# Single edits to a minibinder against a Hint domain protein

The target was a Hedgehog/Intein (Hint) domain-containing protein from Alphaproteobacteria.

Target sequence: MALSFPLTHAQFWGLLPISSCIFDPREAVTSSRTRGGQTLRAERAARLWAAEVRLGPMIPAEAAAVLPLINLLRGGAGSFMASDPMRQAPRNDPAGTALGSAAPSISALSSNSRELALKGLPSGYMLQRGDLLAFSYGTSPIRYALHQIVNASVKANASGITPNIEVVPPIRPGAVVDAAVSLIQPACKMEIEPGSYQAGSLRSGGLVEGVSFSIQQTLR

Starting binder: MDKEKLKKSIDLVMEYAKDQDEVKDHYWYYDEEELEDGEIEYRLIISLELKDGGYARVLIEGNESEFKRQLDKFIDFAEKNYDNILDYLLHN

This is the structural model for those sequences.
């Protein structure tokens, strides 16, 4: 049976012995010049997450589990859900224990496209600058938003509702109130950048080292 | 390198693996590599293949002093927290 894209965390990202990966929200602002040399500031292009992924050394069995998937994904239309290994949960709740079984969702969306509020959190739940949040939006295709909190700190009130939270990158059209929000293992849909794959080298005993590739968020 | 400790770390995980229903197989790899400056890099991988297709592993590597420190730390953990070895391998 053919695999269905995007591959889930369990099907790909979670299998990788990642040694280095940091998600970076690429710059999206572009400039152009008029015939007179003046710089025109382009309206916003999509600001997409990207990362350079380096894998640790792999024994033959580990390599056999992951390398064919990389080959599948780098061959064309393949996509997968990925989360930043360095930011898997809010800094104040690294094990997700304080969140527990809570199911946070969007409480409000600001017309400025830079702020949102959450509900359904435990009372007093703290979020801090650098924490990530994710939610899905849109149809055909469903898109996956990933955002980083810029406020120094934010707390849910006694009703489990936060004040406005400023995020980067900006929230795209199509986000809706009540959308479920992931604070644990927040992810977005990624593709392997064409031409970025480094196959690494083989050592005695079959050890594979130096495998790397670049990934970029896709809205398709 | 202390070969008794190396063998002990592998044996602890292998003995543990025999009792775990979710473990399909186990592997280990050990290597000493001389770098261009003459320093030796030590590397140990102990890996459990899970029935769901994933791997839980520990990678211990570095120069002699760093490798020894990590190996001692792992053995100490594994002896004191035997029932939690899988959780450790999943998160390291």
């Amino acid at each position: 049976m053919a695999l269905s894209f995007p591959l889930t965390h369990a099907q790909f990202w979670g299998l990788l012995p990642i040694s280095s990966c940091i998600f970076d929200p690429r710059e999206a602002v572009t400039s152009s010049r008029t015939r007179g040399g003046q710089t025109l500031r382009a309206e916003r292009a999509a600001r997409l997450w990207a990362a350079e992924v380096r894998l640790g050394p792999m024994i033959p069995a580990e390599a056999a589990a992951v390398l064919p998937l990389i080959n599948l994904l780098r061959g064309g239309a393949g996509s997968f859900m990925a989360s930043d290994p360095m930011r898997q949960a809010p800094r104040n709740d690294p094990a997700g224990t304080a969140l527990g079984s809570a199911a946070p969702s969007i409480s409000a969306l600001s017309s400025n496209s830079r702020e949102l509020a959450l509900k359904g959190l435990p009372s007093g739940y703290m979020l801090q600058r650098g924490d990530l949040l994710a939610f899905s939006y849109g149809t055909s295709p469903i898109r996956y938003a990933l955002h980083q909190i810029v406020n120094a700190s934010v707390k849910a009130n006694a009703s489990g509702i936060t004040p406005n939270i400023e995020v980067v990158p900006p929230i795209r059209p199509g986000a809706v109130v009540d959308a479920a929000v992931s604070l644990i293992q927040p992810a977005c849909k990624m593709e392997i950048e064409p031409g970025s794959y480094q196959a690494g080298s083989l050592r005695s005993g079959g050890l594979v080292e130096g495998v790397s590739f670049s990934i970029q968020q896709t809205l398709r | 390198m202390d070969k008794e400790k190396l063998k002990k770390s592998i044996d602890l995980v292998m003995e543990y693996a025999k009792d775990q229903d979710e473990v399909k197989d186990h592997y280990w790899y050990y290597d000493e590599e001389e770098l261009e400056d003459g320093e030796i890099e030590y590397r140990l991988i102990i890996s459990l293949e899970l029935k769901d297709g994933g791997y839980a592993r520990v990678l211990i590597e570095g120069n002699e002093s760093e490798f020894k420190r990590q190996l001692d730390k792992f053995i100490d953990f594994a002896e004191k927290n035997y029932d939690n070895i899988l959780d450790y391998l999943l998160h390291n």

Every structure and outcome here came from computational predictions, and none was measured.

## R57Q

Binder R57, on strand 3, became glutamine. The arginine had hydrogen-bonded to the backbone of target P57 and rested against target E62, forming a salt bridge. The calculation strongly disfavored the mutant, so the starting design remained the current lead.

No reliable binding pose emerged. Glutamine is shorter and uncharged, so it probably could not link the target's loop backbone to the acidic side chain on its helix.

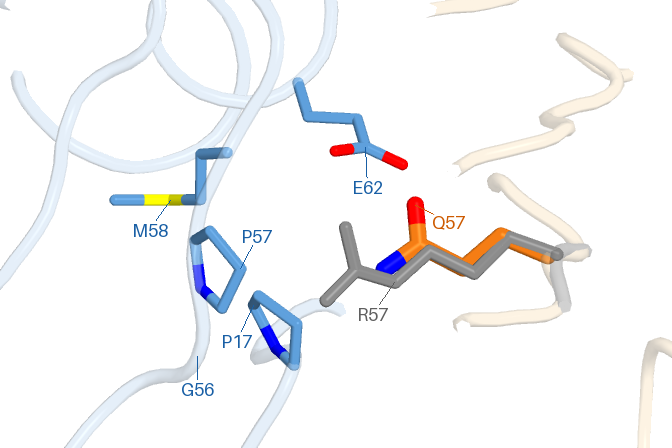
R57Q laid onto the earlier design's pose, with the old side chain gray, the new one orange, and target residues including P57 and E62 blue. Each close-up shows one of several predicted models, with close polar atoms joined by dashes; the text counts only contacts that most of the models share.

## Y27L

On strand 1, binder Y27 lay against target I59 and A61 before it was replaced with leucine. This edit was expected to help, and the mutant became the current lead.

Leucine touched only target I59. Elsewhere, binder R57 gained contact with target P17, while binder I45 lost contact with target P57. A compact hydrophobic group may have fitted this spot better than a ring, though the contacts did not settle why.

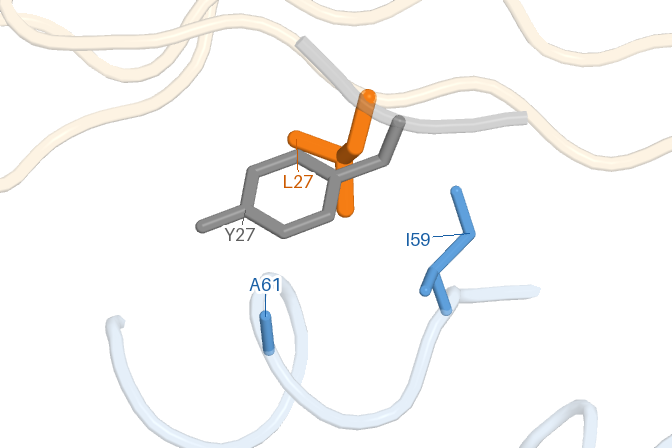
Y27L beside target I59 and A61.

## L59I

Binder L59, which sat on strand 3 against target P57, was changed to isoleucine. The calculation disfavored the swap, and leucine stayed.

Isoleucine still reached the proline, and binder I45 regained it. However, binder Y55 lost target A61 and A65, and binder R57 lost target P17. Branching closer to the backbone may have shifted how the strand met the target.

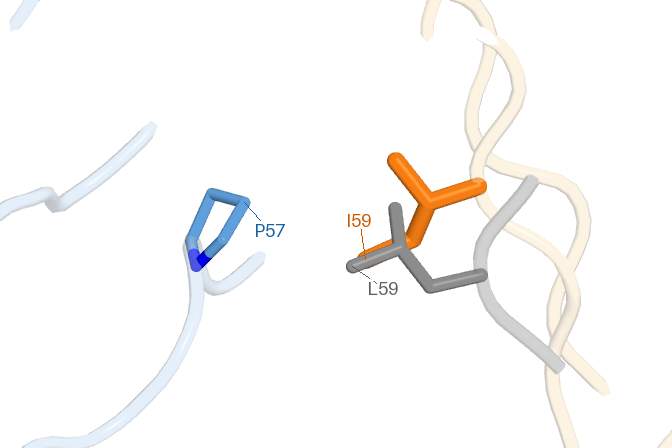
L59I against target P57.

## L59R

The same binder leucine, the neighbor of target P57, next became arginine. This was expected to hurt badly and was not kept.

The prediction could not place the binder with confidence. A long, charged side chain was probably a poor partner for the nonpolar proline ring.

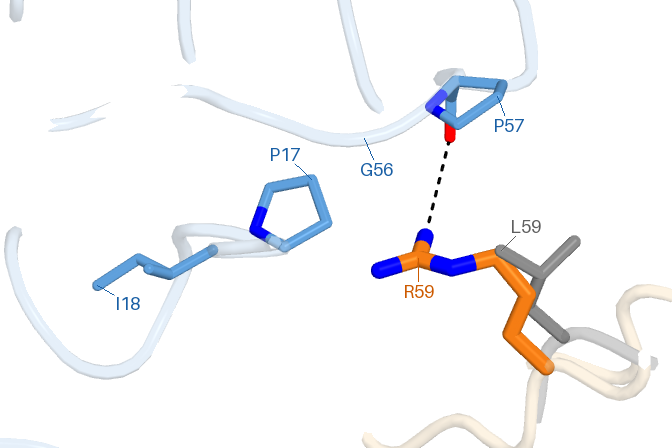
L59R with target P17, I18, G56 and P57.

## D31E

Binder D31 on strand 1 was lengthened to glutamate. It had no consistent target contact in the current lead, although it had paired with target R203 in the starting design. The mutant was disfavored by the calculation and set aside.

Glutamate formed a salt bridge with target R203, but binder R57 stopped packing against target E62. The extra length may have bought one interaction at the expense of the fit elsewhere.

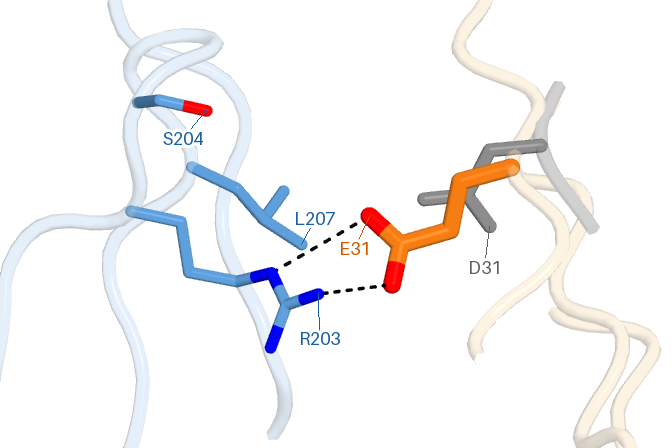
D31E near target R203, S204 and L207.

## D31L

Leucine then replaced binder D31, which still lacked a regular partner. The calculation heavily disfavored this edit, and aspartate remained.

No dependable pose was found, so contacts could not explain the result. Possibly a greasy side chain was unsuited to the polar surroundings of target R203 and S204.

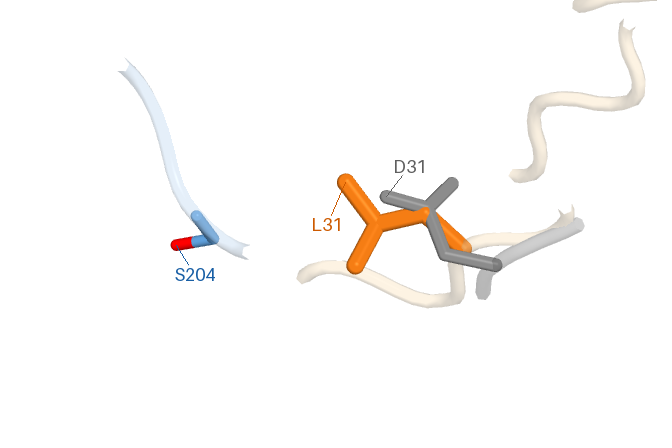
D31L near target S204.

## Y55F

This edit removed the hydroxyl from binder Y55, a strand 3 residue lying against A61, E62 and A65 of a target helix. The calculation favored it, and it joined Y27L in the current lead.

Phenylalanine kept those helix contacts. Binder D31 regained its salt bridge to target R203, binder E33 packed against that arginine, and binder I45 returned to target P57, while binder Y29 lost target G205. The ring seemed sufficient for this alanine-rich surface, and removing the hydroxyl may have let the sheet settle better.

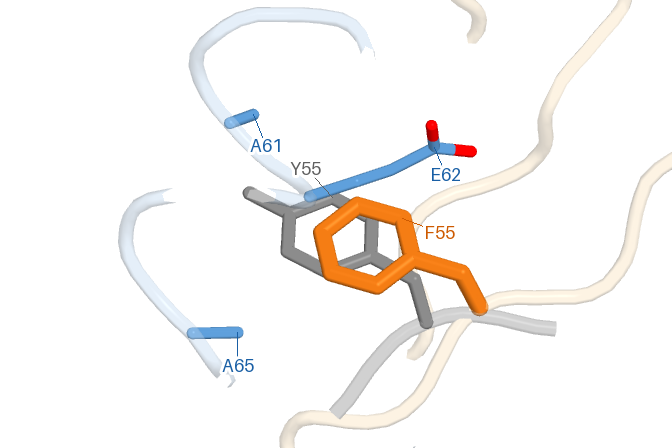
Y55F against target A61, E62 and A65.

## G54A

Binder G54 on strand 3, which only grazed target L15, became alanine. The predicted effect was about neutral, and glycine was retained.

Alanine brushed the same leucine just as lightly, so its methyl group apparently added little useful packing.

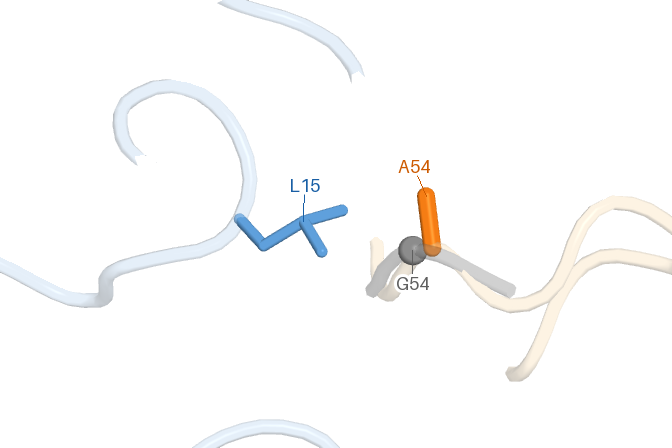
G54A near target L15.

## R43I

Isoleucine replaced binder R43 on strand 2. The arginine had touched target P57 and L207 and formed a salt bridge with target E209, but it also sat near the positive target R203. The edit was expected to help and was carried into the current lead.

Isoleucine contacted only target P57. Binder Y29 recovered target G205, binder D31 gained a hydrogen bond to target S204, and binder E33 was no longer close to the negative target E209. Relief from like-charge repulsion plausibly outweighed the lost salt bridge.

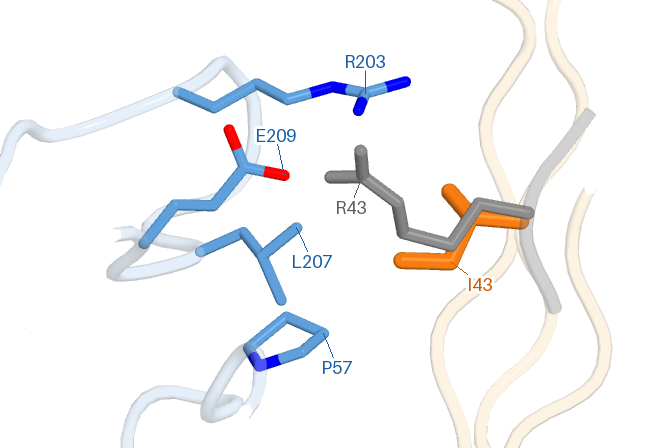
R43I with target P57, R203, L207 and E209.

## Y29F

Binder Y29 on strand 1 became phenylalanine. The tyrosine had nestled against target I59, G205 and L207 and hydrogen-bonded to the backbone of target S204. The calculation disfavored this mutant, so tyrosine stayed.

The ring kept its packing, but the backbone hydrogen bond disappeared, as did the bond from binder D31 to target S204. Unlike the hydroxyl at binder position 55, this one appeared to anchor part of the interface.

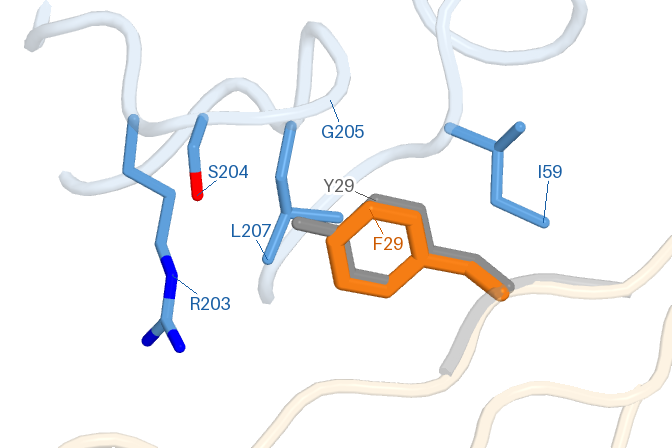
Y29F among target I59, S204, G205 and L207.

## L59Q

Glutamine took the place of binder L59 against target P57. The change was expected to hurt, leaving the current lead as it was.

Glutamine still touched the proline, but binder L27 lost target I59. A polar amide probably made a poorer cover for the proline than leucine did.

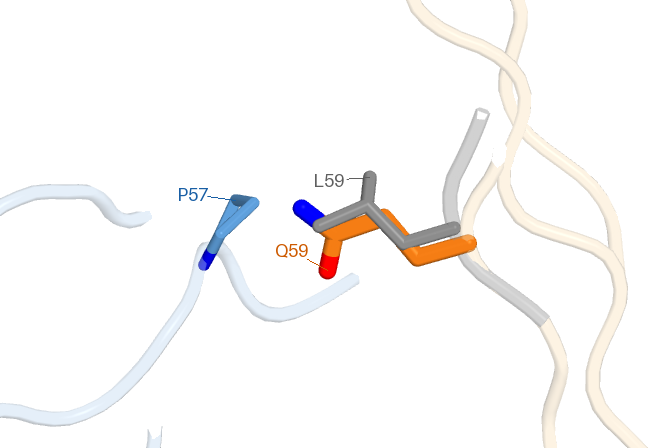
L59Q against target P57.

## I45Y

Binder I45 on strand 2, in contact with target P57 and I59, was enlarged to tyrosine. The calculation disfavored this by a wide margin, and it was dropped.

The mutant had no trustworthy pose. The space between the binder's sheet and the target loop may have been too tight for an aromatic ring.

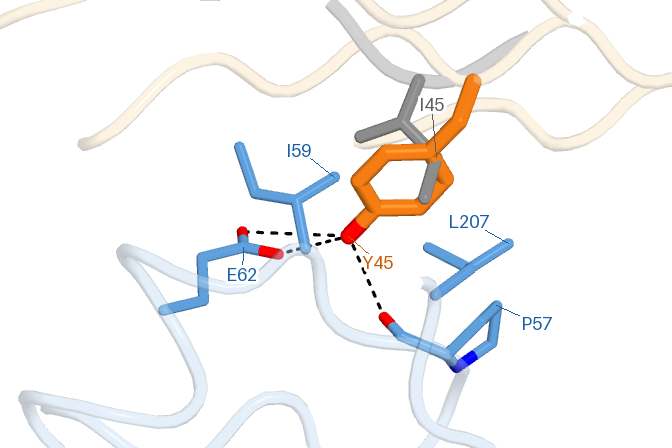
I45Y with target P57, I59, E62 and L207.

## L59K

Binder L59, still resting on target P57, was switched to lysine. This edit was expected to hurt severely and was not carried forward.

As with glutamine, the proline contact survived while binder L27 lost target I59, so the contacts did not explain the larger penalty. Taken with the arginine mutant, it suggested that positive charge was especially costly here.

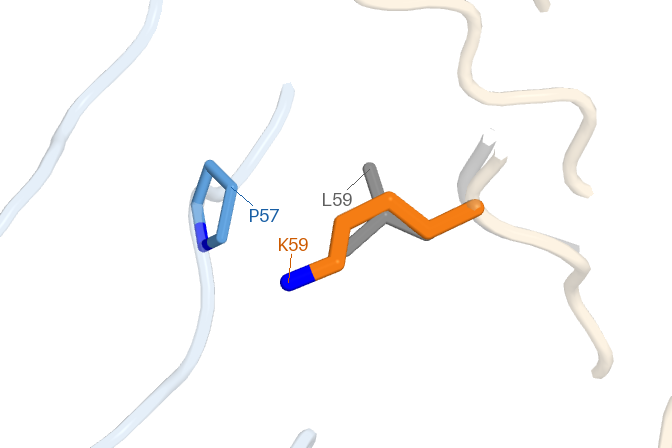
L59K against target P57.

## I45W

Tryptophan was substituted for binder I45, where it met target P57 and I59. The mutant was strongly disfavored by the calculation, and isoleucine remained.

Again, no convincing complex was predicted. This matched the tyrosine result and supported the idea of a size limit.

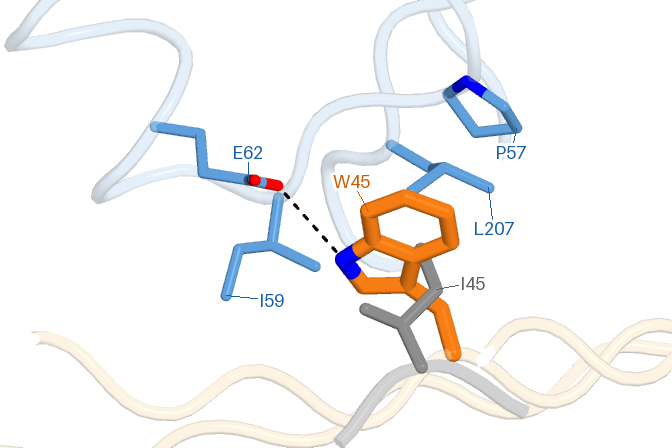
I45W with target P57, I59, E62 and L207.

## I45K

Binder I45 next became lysine, putting a flexible, charged chain where isoleucine had touched target P57 and I59. The edit was expected to hurt, and the current lead stood.

Lysine packed against target I59, hydrogen-bonded to the backbone of target P57 and formed a salt bridge with target E62. Meanwhile, binder R57 lost its own bond to that proline and its packing on that glutamate, bonding instead to the backbone of target L15. Binder D31 also lost its bond to target S204. Lysine seemed to fit but to compete with the arginine for the same partners.

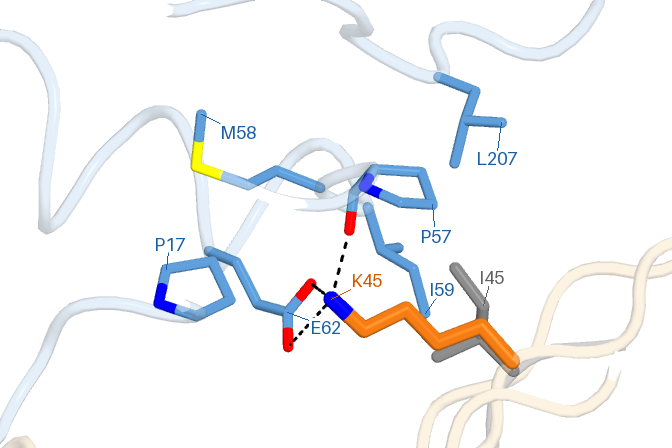
I45K with target residues including P57, I59 and E62.

## R57L

Leucine replaced binder R57, which had engaged both the backbone of target P57 and the side chain of target E62. The calculation sharply disfavored the mutant, so arginine was kept.

The binder's placement became uncertain. Since glutamine had also fared badly, the position likely needed arginine's combination of reach, charge and hydrogen bonding.

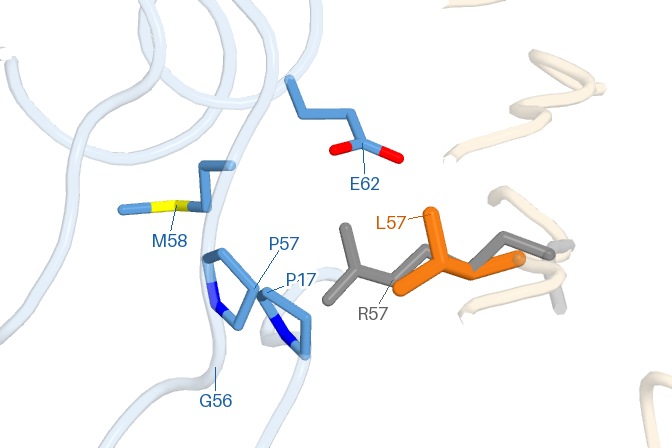
R57L laid onto the earlier design's pose, near target P17, P57 and E62.

## W28F

Binder W28, a strand 1 residue without lasting target contact, became phenylalanine. The calculation was essentially indifferent, and tryptophan stayed.

Phenylalanine did not engage the target either, probably because this side chain pointed away from the interface.

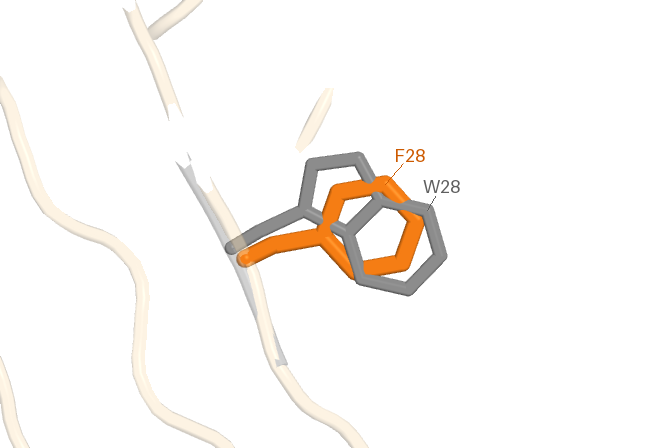
W28F, with no target residue close enough to be drawn.

## The final design and what the predictions favored

The best design combined Y27L, R43I and Y55F. It was strongly favored over the start, and its interface was predicted with confidence.

Final binder: MDKEKLKKSIDLVMEYAKDQDEVKDHLWYYDEEELEDGEIEYILIISLELKDGGFARVLIEGNESEFKRQLDKFIDFAEKNYDNILDYLLHN

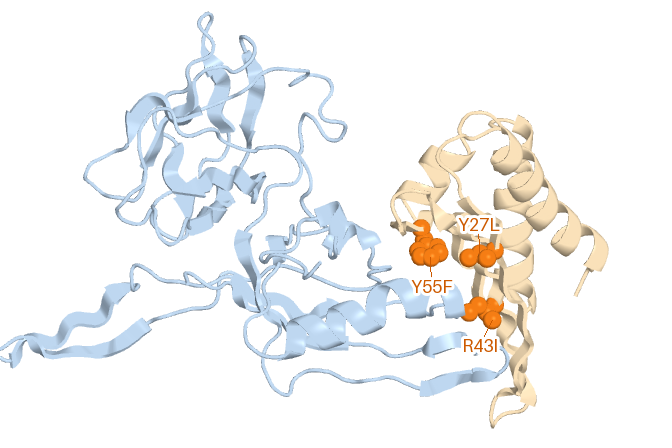
The final complex, with the target pale blue, the binder pale orange, and side chains that differ from the start as orange spheres.

The predictions favored a sheet presenting medium-sized aliphatic side chains to the target loop around P57 and I59, supplied by binder L27, I43, I45 and L59. Binder F55 laid a plain aromatic ring on the adjoining target helix. Binder R57 tied the backbone of target P57 to target E62, which also accepted a hydrogen bond from binder S47.

Toward the target strand carrying R203 and S204, the preference turned polar. Binder Y29 did better with its hydroxyl, and binder position 31 did best as a short acid, sharing target R203 with binder E33. Neither E33 nor S47 was varied, so their roles rested on modelled contacts alone.

On the binder, the predictions argued against aromatic bulk or lysine at position 45, against β-branched, polar or especially positive residues at 59, and against giving up R57. They also preferred isoleucine at 43 to an arginine close to target R203. New salt bridges were not favored when they came with losses in the contacts of binder R57.